# Substitutions in a nanobody designed against a DUF6894 domain

Target, a DUF6894 domain-containing protein from Alphaproteobacteria: MPKYFIDVAEGTHFIEDEVGTILPDRESGRQVALQSLSDMIKEDLPTGENQTFIATVRDEQGEESYCAKITLSARSSTPLA

Starting nanobody (VHH): QVQLQESGGGLVQPGGSLRLSCAASGSDSFILRMGWYRQAPGKQREQVATISSDGRARYADSVKGRFTISRDNAKNTVYLQMNSLKPEDTAVYYCNAYYLDPDDNVGNSWGQGTQVTVSS

A model of the two together, with the target as the first chain:
Amino acid sequence: MPKYFIDVAEGTHFIEDEVGTILPDRESGRQVALQSLSDMIKEDLPTGENQTFIATVRDEQGEESYCAKITLSARSSTPLA
Amino acid sequence: QVQLQESGGGLVQPGGSLRLSCAASGSDSFILRMGWYRQAPGKQREQVATISSDGRARYADSVKGRFTISRDNAKNTVYLQMNSLKPEDTAVYYCNAYYLDPDDNVGNSWGQGTQVTVSS
């Protein structure tokens, strides 16, 4: 079964997957990447109004098979009357 | 887009040394990771060494102790010092870079490759 590497970034902070994970197919890699993004946001909630989180999946040849970006855009609302 | 220029390949005898260079240029992109892959004839391309923006280096088991990756942040250049070269190291060596463009999109660039030949 192929090995996939899921790298994550928050802005310019990059965490390279050094170990990789043996998964049955590209779809499994996609799902793991999305789960990694969800976990990262849950564990390290942003404090600003705009922030970008990225996950990429690459194979053993260095080819990217999937890239996902989650962007937070937030603002304070006017209080209700 | 980030463009990569490799140099330093050549022909060496077993036990010899070479130093590869890869310079990244173009646009206001931030380099997240740079590194080297290699492809021997008839084989799949494989990772050799990478270095992340925080300076952490990673090596394939087959080159640990013989190869060293380093970077010059001022020039956006990475180097691969290859010592104790073996015939099995014969391959085209490709530079690779992962980067963020000014719109926070990820880019993935490859060089055209430089030939390293270790003849017995």
């Amino acid at each position: 079964m192929p090995k996939y590497f899921i790298d994550v970034a928050e802005g310019t902070h990059f965490i390279e997957d050094e170990v990789g994970t043996i998964l049955p197919d590209r779809e499994s890699g996609r799902q793991v990447a999305l789960q990694s993004l969800s976990d990262m946001i849950k564990e390290d909630l942003p404090t600003g109004e705009n922030q970008t989180f990225i996950a990429t999946v690459r194979d053993e040849q260095g080819e990217e098979s999937y890239c996902a970006k989650i962007t937070l855009s937030a603002r304070s609302s006017t209080p209700l009357a | 887009q980030v463009q990569l220029q490799e140099s330093g390949g050549g022909l060496v005898q077993p036990g010899g040394s070479l130093r590869l260079s890869c310079a990244a240029s173009g646009s206001d992109s931030f380099i997240l990771r740079m590194g080297w892959y290699r492809q021997a004839p008839g084989k799949q391309r494989e990772q050799v060494a990478t270095i992340s923006s925080d300076g952490r280096a990673r090596y394939a088991d087959s080159v640990k102790g013989r190869f060293t990756i380093s970077r010059d942040n001022a020039k956006n250049t990475v180097y691969l010092q290859m010592n104790s070269l073996k015939p099995e190291d014969t391959a085209v060596y490709y530079c690779n870079a992962y980067y963020l463009d000014p719109d926070d999109n990820v880019g993935n660039s490859w060089g055209q490759g430089t030939q390293v030949t270790v003849s017995s």

The site lay on the target's strands and adjoining loops. It combined a largely hydrophobic patch (F14, I54, T56, C67) with acidic residues (including E16, E18 and E64) and the basic R58 and K69. All structures and binding outcomes here were computational predictions, not measurements.

Numbering is sequential along each chain, and residues belong to the nanobody unless marked as the target's. Each step was compared with the baseline, the best design up to that point.

## Step 1: V106P

V106 in CDR3 rested against target I54, T56 and C67. Proline was predicted to strengthen binding and entered the baseline. It stayed against target I54 and C67, while the backbone of D103 gained a hydrogen bond to target K69. Proline restricts backbone motion and may have steadied the loop.

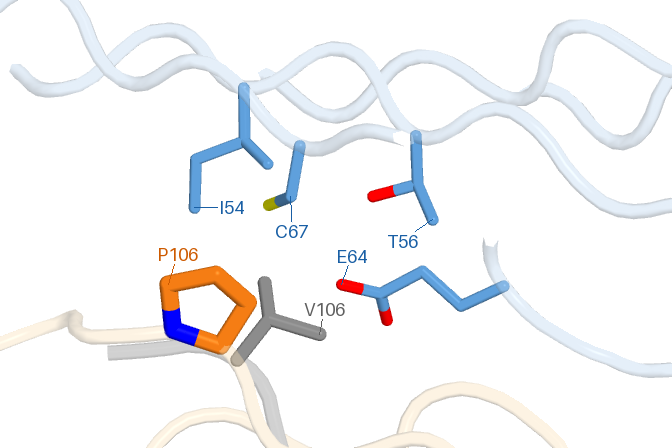
V106P beside target I54, T56, E64 and C67, with the old side chain gray, the new one orange and target residues blue. Each close-up shows one of several predicted models, with close polar atoms joined by dashes; the text follows the consensus of the predictions, so the two can differ.

## Step 2: T50S+R56V+R58M+N108D

In CDR2, T50 grazed target E16, R56 formed a salt bridge with target E18, and R58 bridged to both. N108 in CDR3 brushed target E64. Predicted binding was essentially unchanged, and the baseline stood. The salt bridges disappeared, but M58 still lay against both glutamates and S50 hydrogen-bonded to target E16, which perhaps compensated. V56 and D108 made no lasting contact.

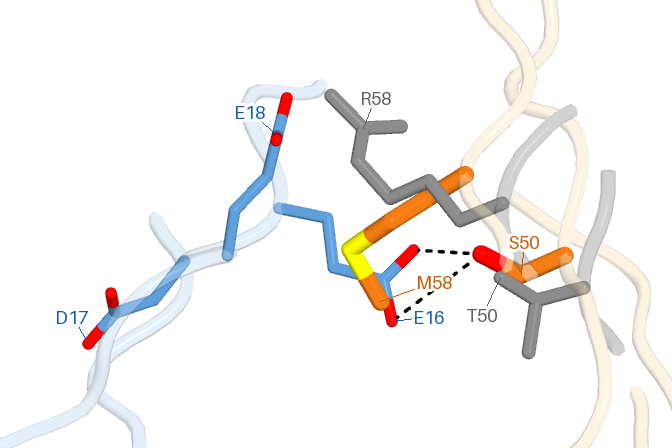
R58M and T50S near target E16, D17 and E18.

## Step 3: D103F

D103 in CDR3 bonded to target K69 through its backbone. The substitution was predicted to be tolerated, without displacing the baseline. F103 kept that bond, suggesting that the side chain mattered little.

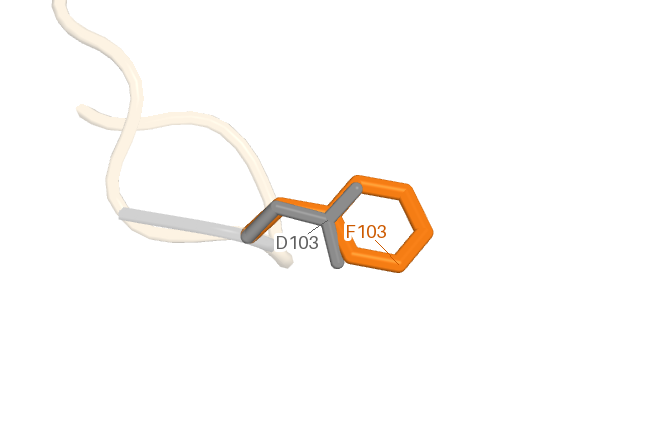
D103F, with no target residue near enough to be drawn.

## Step 4: R33W+S52N

R33 in CDR1 lay against target F14 and R58 and formed a salt bridge with target E16, to which S52 in CDR2 hydrogen-bonded. The pair was neutral for predicted binding and was not retained. W33 contacted target F14 and hydrogen-bonded to target E16, while N52 only skimmed target F14. The indole may have replaced enough of arginine's packing and polar contact.

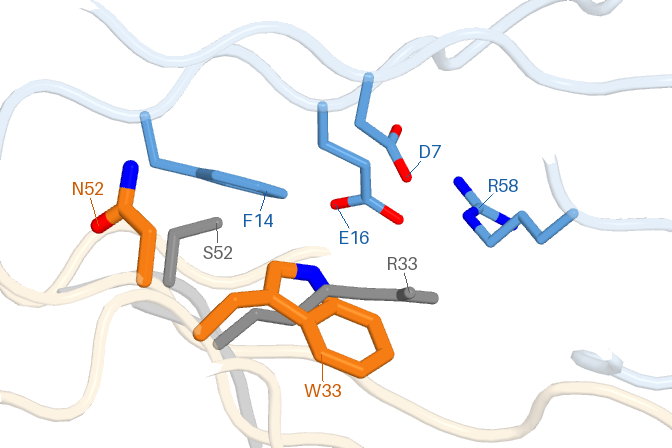
R33W and S52N beside target D7, F14, E16 and R58.

## Step 5: F30D+R33Y+L100Y+D104Y

In CDR1, F30 touched target T12, and R33 met target F14, E16 and R58. In CDR3, L100 grazed target G11, T12 and I54, while D104 contacted target T52 and K69. The combination was a far poorer predicted binder and was discarded. The complex could not be modelled reliably, so the loss could not be traced to particular contacts.

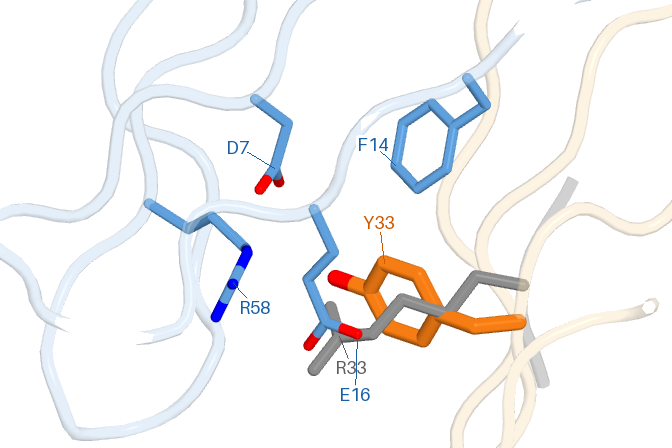
R33Y with target D7, F14, E16 and R58.

## Step 6: D104W

D104 sat against target T52, its backbone bonded to target K69. Tryptophan left predicted binding about level, and the baseline remained. W104 preserved both contacts and also reached target G11 and T12, but the extra coverage brought no evident benefit.

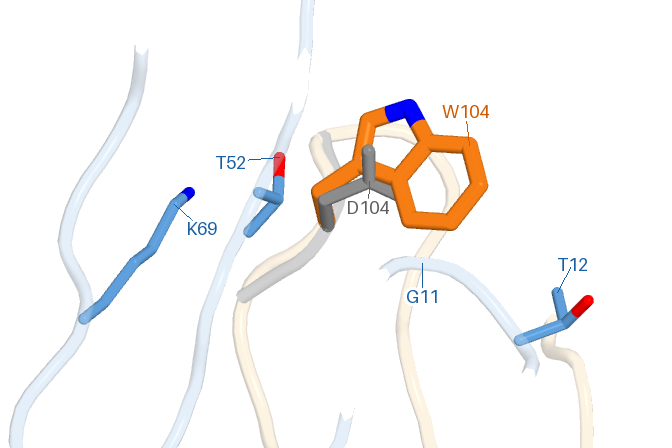
D104W among target G11, T12, T52 and K69.

## Step 7: N108E

N108 made only glancing contact with target E64. Glutamate was predicted to weaken binding and was rejected. E108 placed negative charge near target E64, and both S52 and R58 lost their bonds to target E16. Repulsion was a plausible cause; the shorter aspartate, tolerated within step 2, had stayed clear of the target.

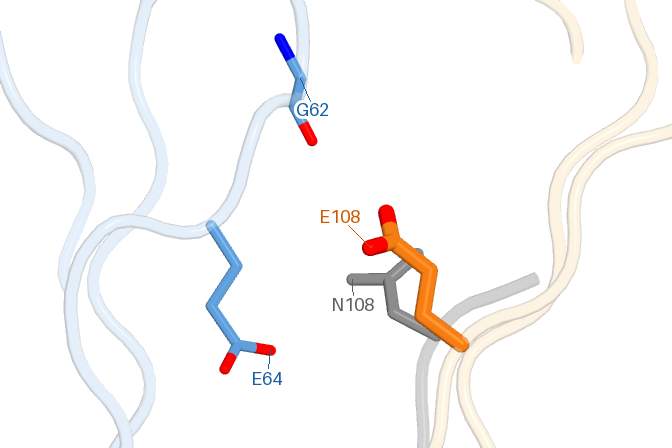
N108E near target G62 and E64.

## Step 8: R33Y+S52W

R33 and S52 both bonded to target E16, with R33 also lying against target F14 and R58. This pair was predicted to be severely damaging and was dropped. No dependable arrangement of the complex emerged. Two large rings may have crowded this region, although there were no contacts to confirm it.

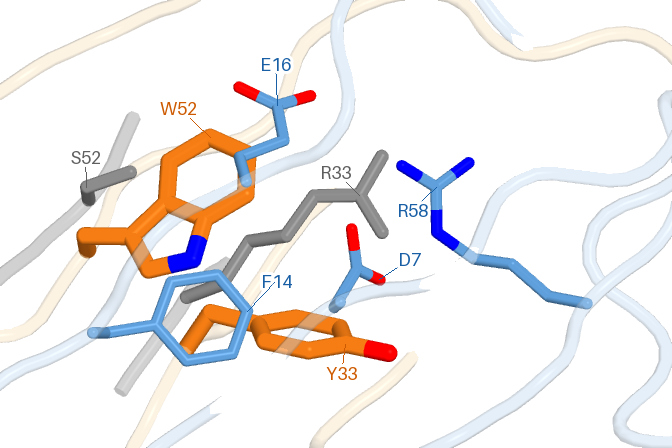
R33Y and S52W with target D7, F14, E16 and R58.

## Step 9: L32F+P106L

L32 in CDR1 contacted target T12 and F14, and P106 contacted target I54 and C67. Together the substitutions were predicted to weaken binding greatly, so neither was kept. F32 additionally reached target A9 and L106 reached target T56, yet the bonds from S52 to target E16 and from D103 to target K69 were lost. Removing proline may have loosened CDR3, but its effect was not isolated.

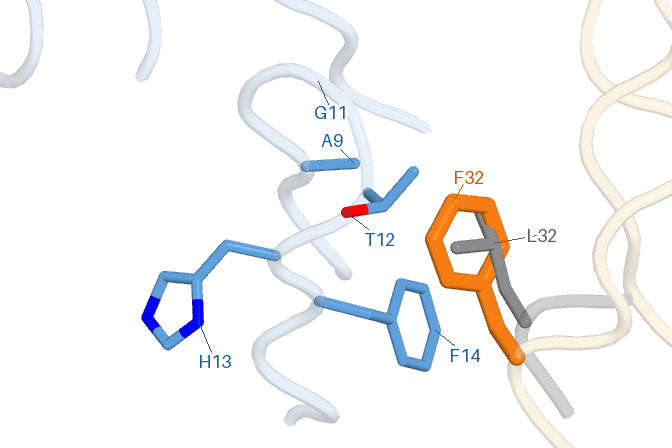
L32F beside target A9, G11, T12, H13 and F14.

## Step 10: L32N+N105Y

L32 lay across target T12 and F14, while N105 in CDR3 hydrogen-bonded to target K69. The result was a much poorer predicted binder, and the baseline held. N32 retained only target F14, and Y105 leaned on target K69 without the hydrogen bond. Reduced packing, the missing bond or both could have been responsible.

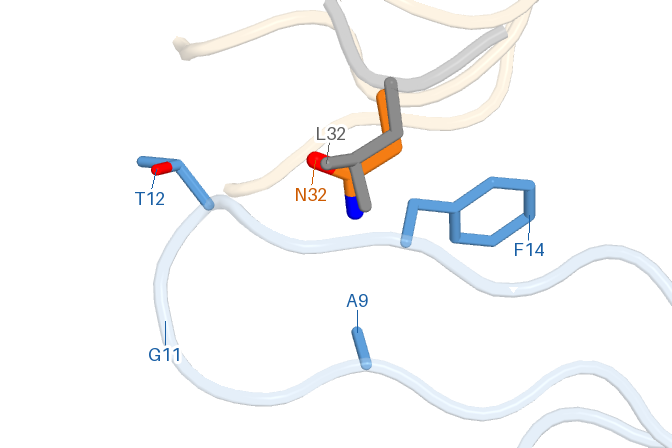
L32N near target A9, G11, T12 and F14.

## Step 11: D104P

D104 touched target T52 and used its backbone to bond to target K69. Proline made no appreciable difference to predicted binding and was not adopted. Both contacts survived, as they had with tryptophan, consistent with a position that contributed mainly through its backbone.

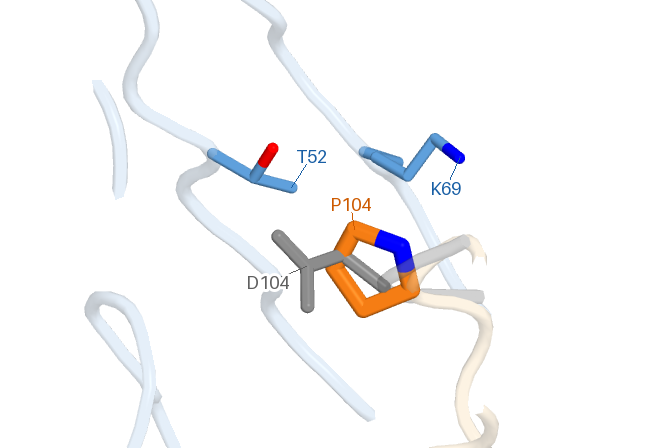
D104P beside target T52 and K69.

## Step 12: T50R+S52D

T50 was at the fringe of target E16, while S52 hydrogen-bonded to it. The pair was predicted to be tolerated, leaving the baseline in place. R50 gained a salt bridge with target E16 as R58 lost its own, and D52 only brushed target F14. The glutamate had apparently just exchanged partners.

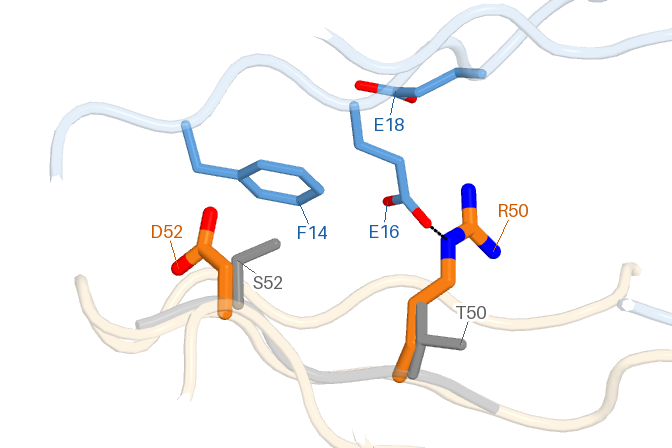
T50R and S52D near target F14, E16 and E18.

## Step 13: S52T+Y98F

S52 hydrogen-bonded to target E16. Y98 in CDR3 lay against target F14 and T56, hydrogen-bonding to the latter. The pair was predicted to strengthen binding greatly, and both substitutions joined the baseline. T52 now pressed against target F14, F98 contacted target F14, I54, T56 and C67, and T50 took up the bond to target E16. Adding a methyl and removing a hydroxyl probably suited the hydrophobic patch, although neither change was tested alone.

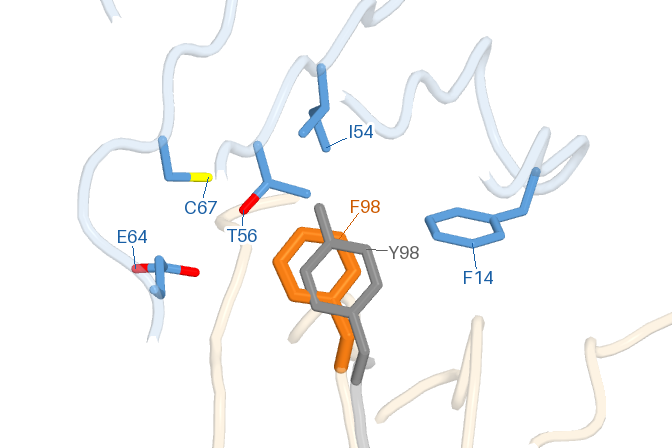
Y98F among target F14, I54, T56, E64 and C67.

## Step 14: R33Y+R56S+F98V+L100M

R33 met target F14, E16 and R58, and R56 bonded to the backbone of target F14. F98 covered the hydrophobic patch, with L100 against target I54. This set was predicted to be highly damaging and was discarded. Y33 lacked the salt bridge to target E16, S56 disengaged, and V98 scarcely reached target F14, while M100 kept leucine's contact. Lost aromatic packing was a likely contributor, though R33Y had also featured in earlier large losses.

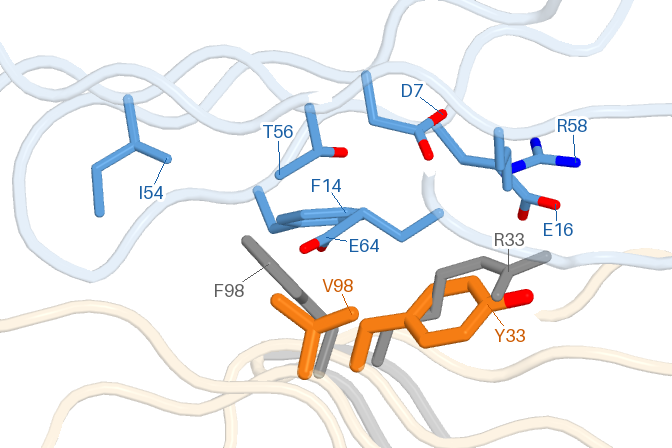
R33Y and F98V with target D7, F14, E16, I54, T56, R58 and E64.

## Step 15: D28I+L32Y+A57I+D101T

L32 touched target T12 and F14. D28 in CDR1, A57 in CDR2 and D101 in CDR3 had no persistent contact with the target. The combination was predicted to be advantageous and became the baseline. Y32 spanned target A9, T12, F14 and I54 and hydrogen-bonded to the backbone of target G11, while R33 gained a salt bridge with target D7. The other new residues stayed off the interface, making tyrosine a plausible but unproven source of the gain.

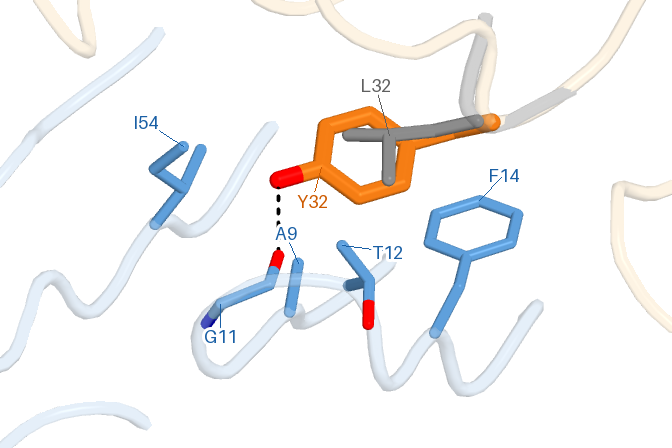
L32Y among target A9, G11, T12, F14 and I54.

## Step 16: R33E

R33 formed salt bridges with target D7 and E16 and lay against target F14 and R58. The charge reversal gave a poorer predicted binder and was rejected. E33 still touched target F14 but lost the bridges and brought its negative charge close to target E16. The acidic neighbors apparently mattered more than the nearby target R58.

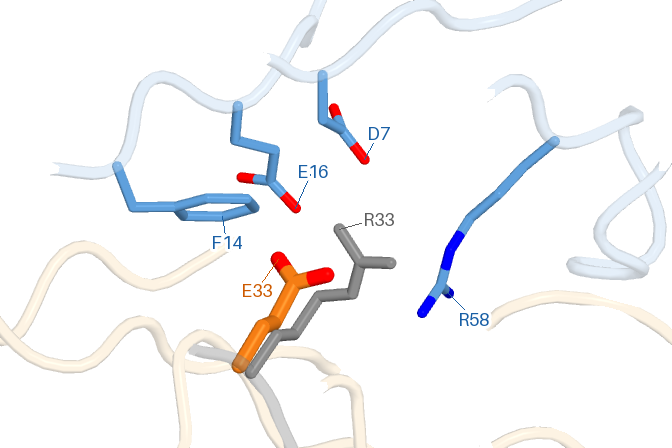
R33E beside target D7, F14, E16 and R58.

## Step 17: R33K+N108K

R33 paired with target D7 and E16, and N108 skirted target E64. The two lysines were predicted to weaken binding and were not carried forward. K33 kept the bridge to target E16 but not to target D7. K108 touched target E64 but approached the positive target R58. Either lysine's narrower bonding reach at 33 or repulsion at 108 might have explained the loss.

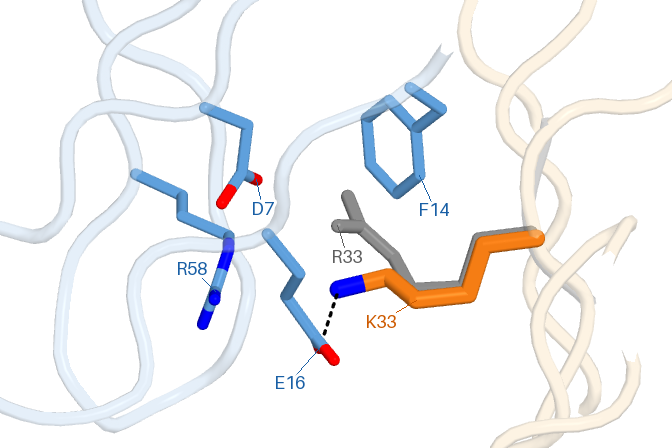
R33K beside target D7, F14, E16 and R58.

## Step 18: Y32T+T50I

Y32 contacted target A9, G11, T12, F14 and I54, whereas T50 only grazed target E16. The pair was predicted to be damaging, and the baseline stayed. I50 remained marginal, but T32 reached only target F14. R33 also lost its bridge to target D7, and F98 left target F14. The smaller residue at 32 probably left this surface underfilled.

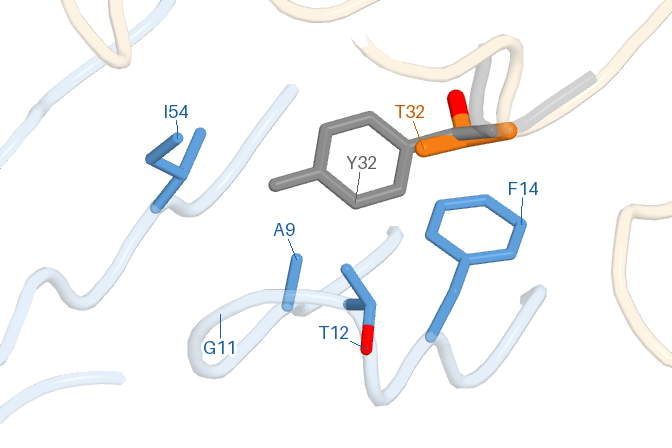
Y32T near target A9, G11, T12, F14 and I54.

## Step 19: Y32W+R58N+F98D+P106F

Y32 spanned target A9, G11, T12, F14 and I54, and R58 formed a salt bridge with target E18. F98 rested on target F14 and T56, and P106 on target I54, C67 and K69. Predicted binding weakened sharply, and the set was rejected. W32 kept tyrosine's contacts except target I54, N58 lost the salt bridge but bonded to target E16, and F106 shifted from target K69 toward T56 and E64. D98 disengaged entirely. A carboxylate probably suited the hydrophobic patch poorly, but the other substitutions may have contributed.

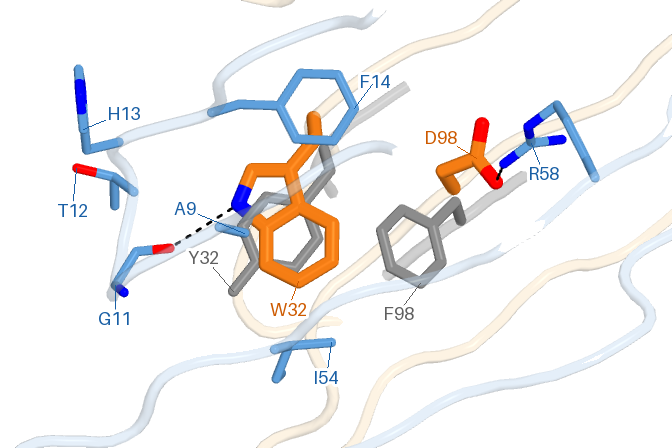
Y32W and F98D with target A9, G11, T12, H13, F14, I54 and R58.

## The resulting design and the target's preferences

The best design came from step 15 and carried D28I+L32Y+S52T+A57I+Y98F+D101T+V106P. It was a far better predicted binder than the starting nanobody, with a confidently modelled interface.

Final sequence: QVQLQESGGGLVQPGGSLRLSCAASGSISFIYRMGWYRQAPGKQREQVATITSDGRIRYADSVKGRFTISRDNAKNTVYLQMNSLKPEDTAVYYCNAFYLTPDDNPGNSWGQGTQVTVSS

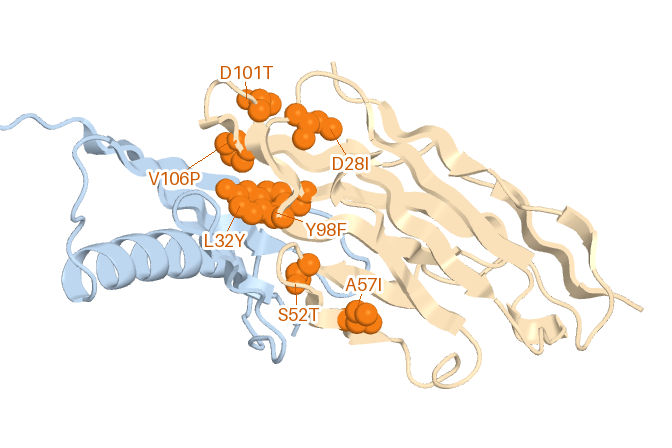
The whole final complex, with the target pale blue, the nanobody pale orange and side chains that differ from the start as orange spheres.

The predictions favored close packing around target F14: tyrosine at 32, also bonding to the backbone of target G11, a small threonine at 52, and phenylalanine at 98. Against target I54 and C67 they favored proline at 106, the only gain isolated by a single substitution.

Around this core, they favored arginine at 33 for target D7 and E16, although tryptophan was tolerated alongside S52N. N105 and the backbone of 104 held target K69, while framework residues Y37, Q44, R45 and W110 met the target's Q61–E63 loop. Positions 103 and 104 accepted very different side chains, and the CDR2 salt bridges appeared replaceable.

The predictions argued against glutamate at 33 or 108, where it faced the target's own acids. On the less certain evidence of combined substitutions, they also disfavored tyrosine at 33, small residues at 32 or 98, and bulky replacements for P106.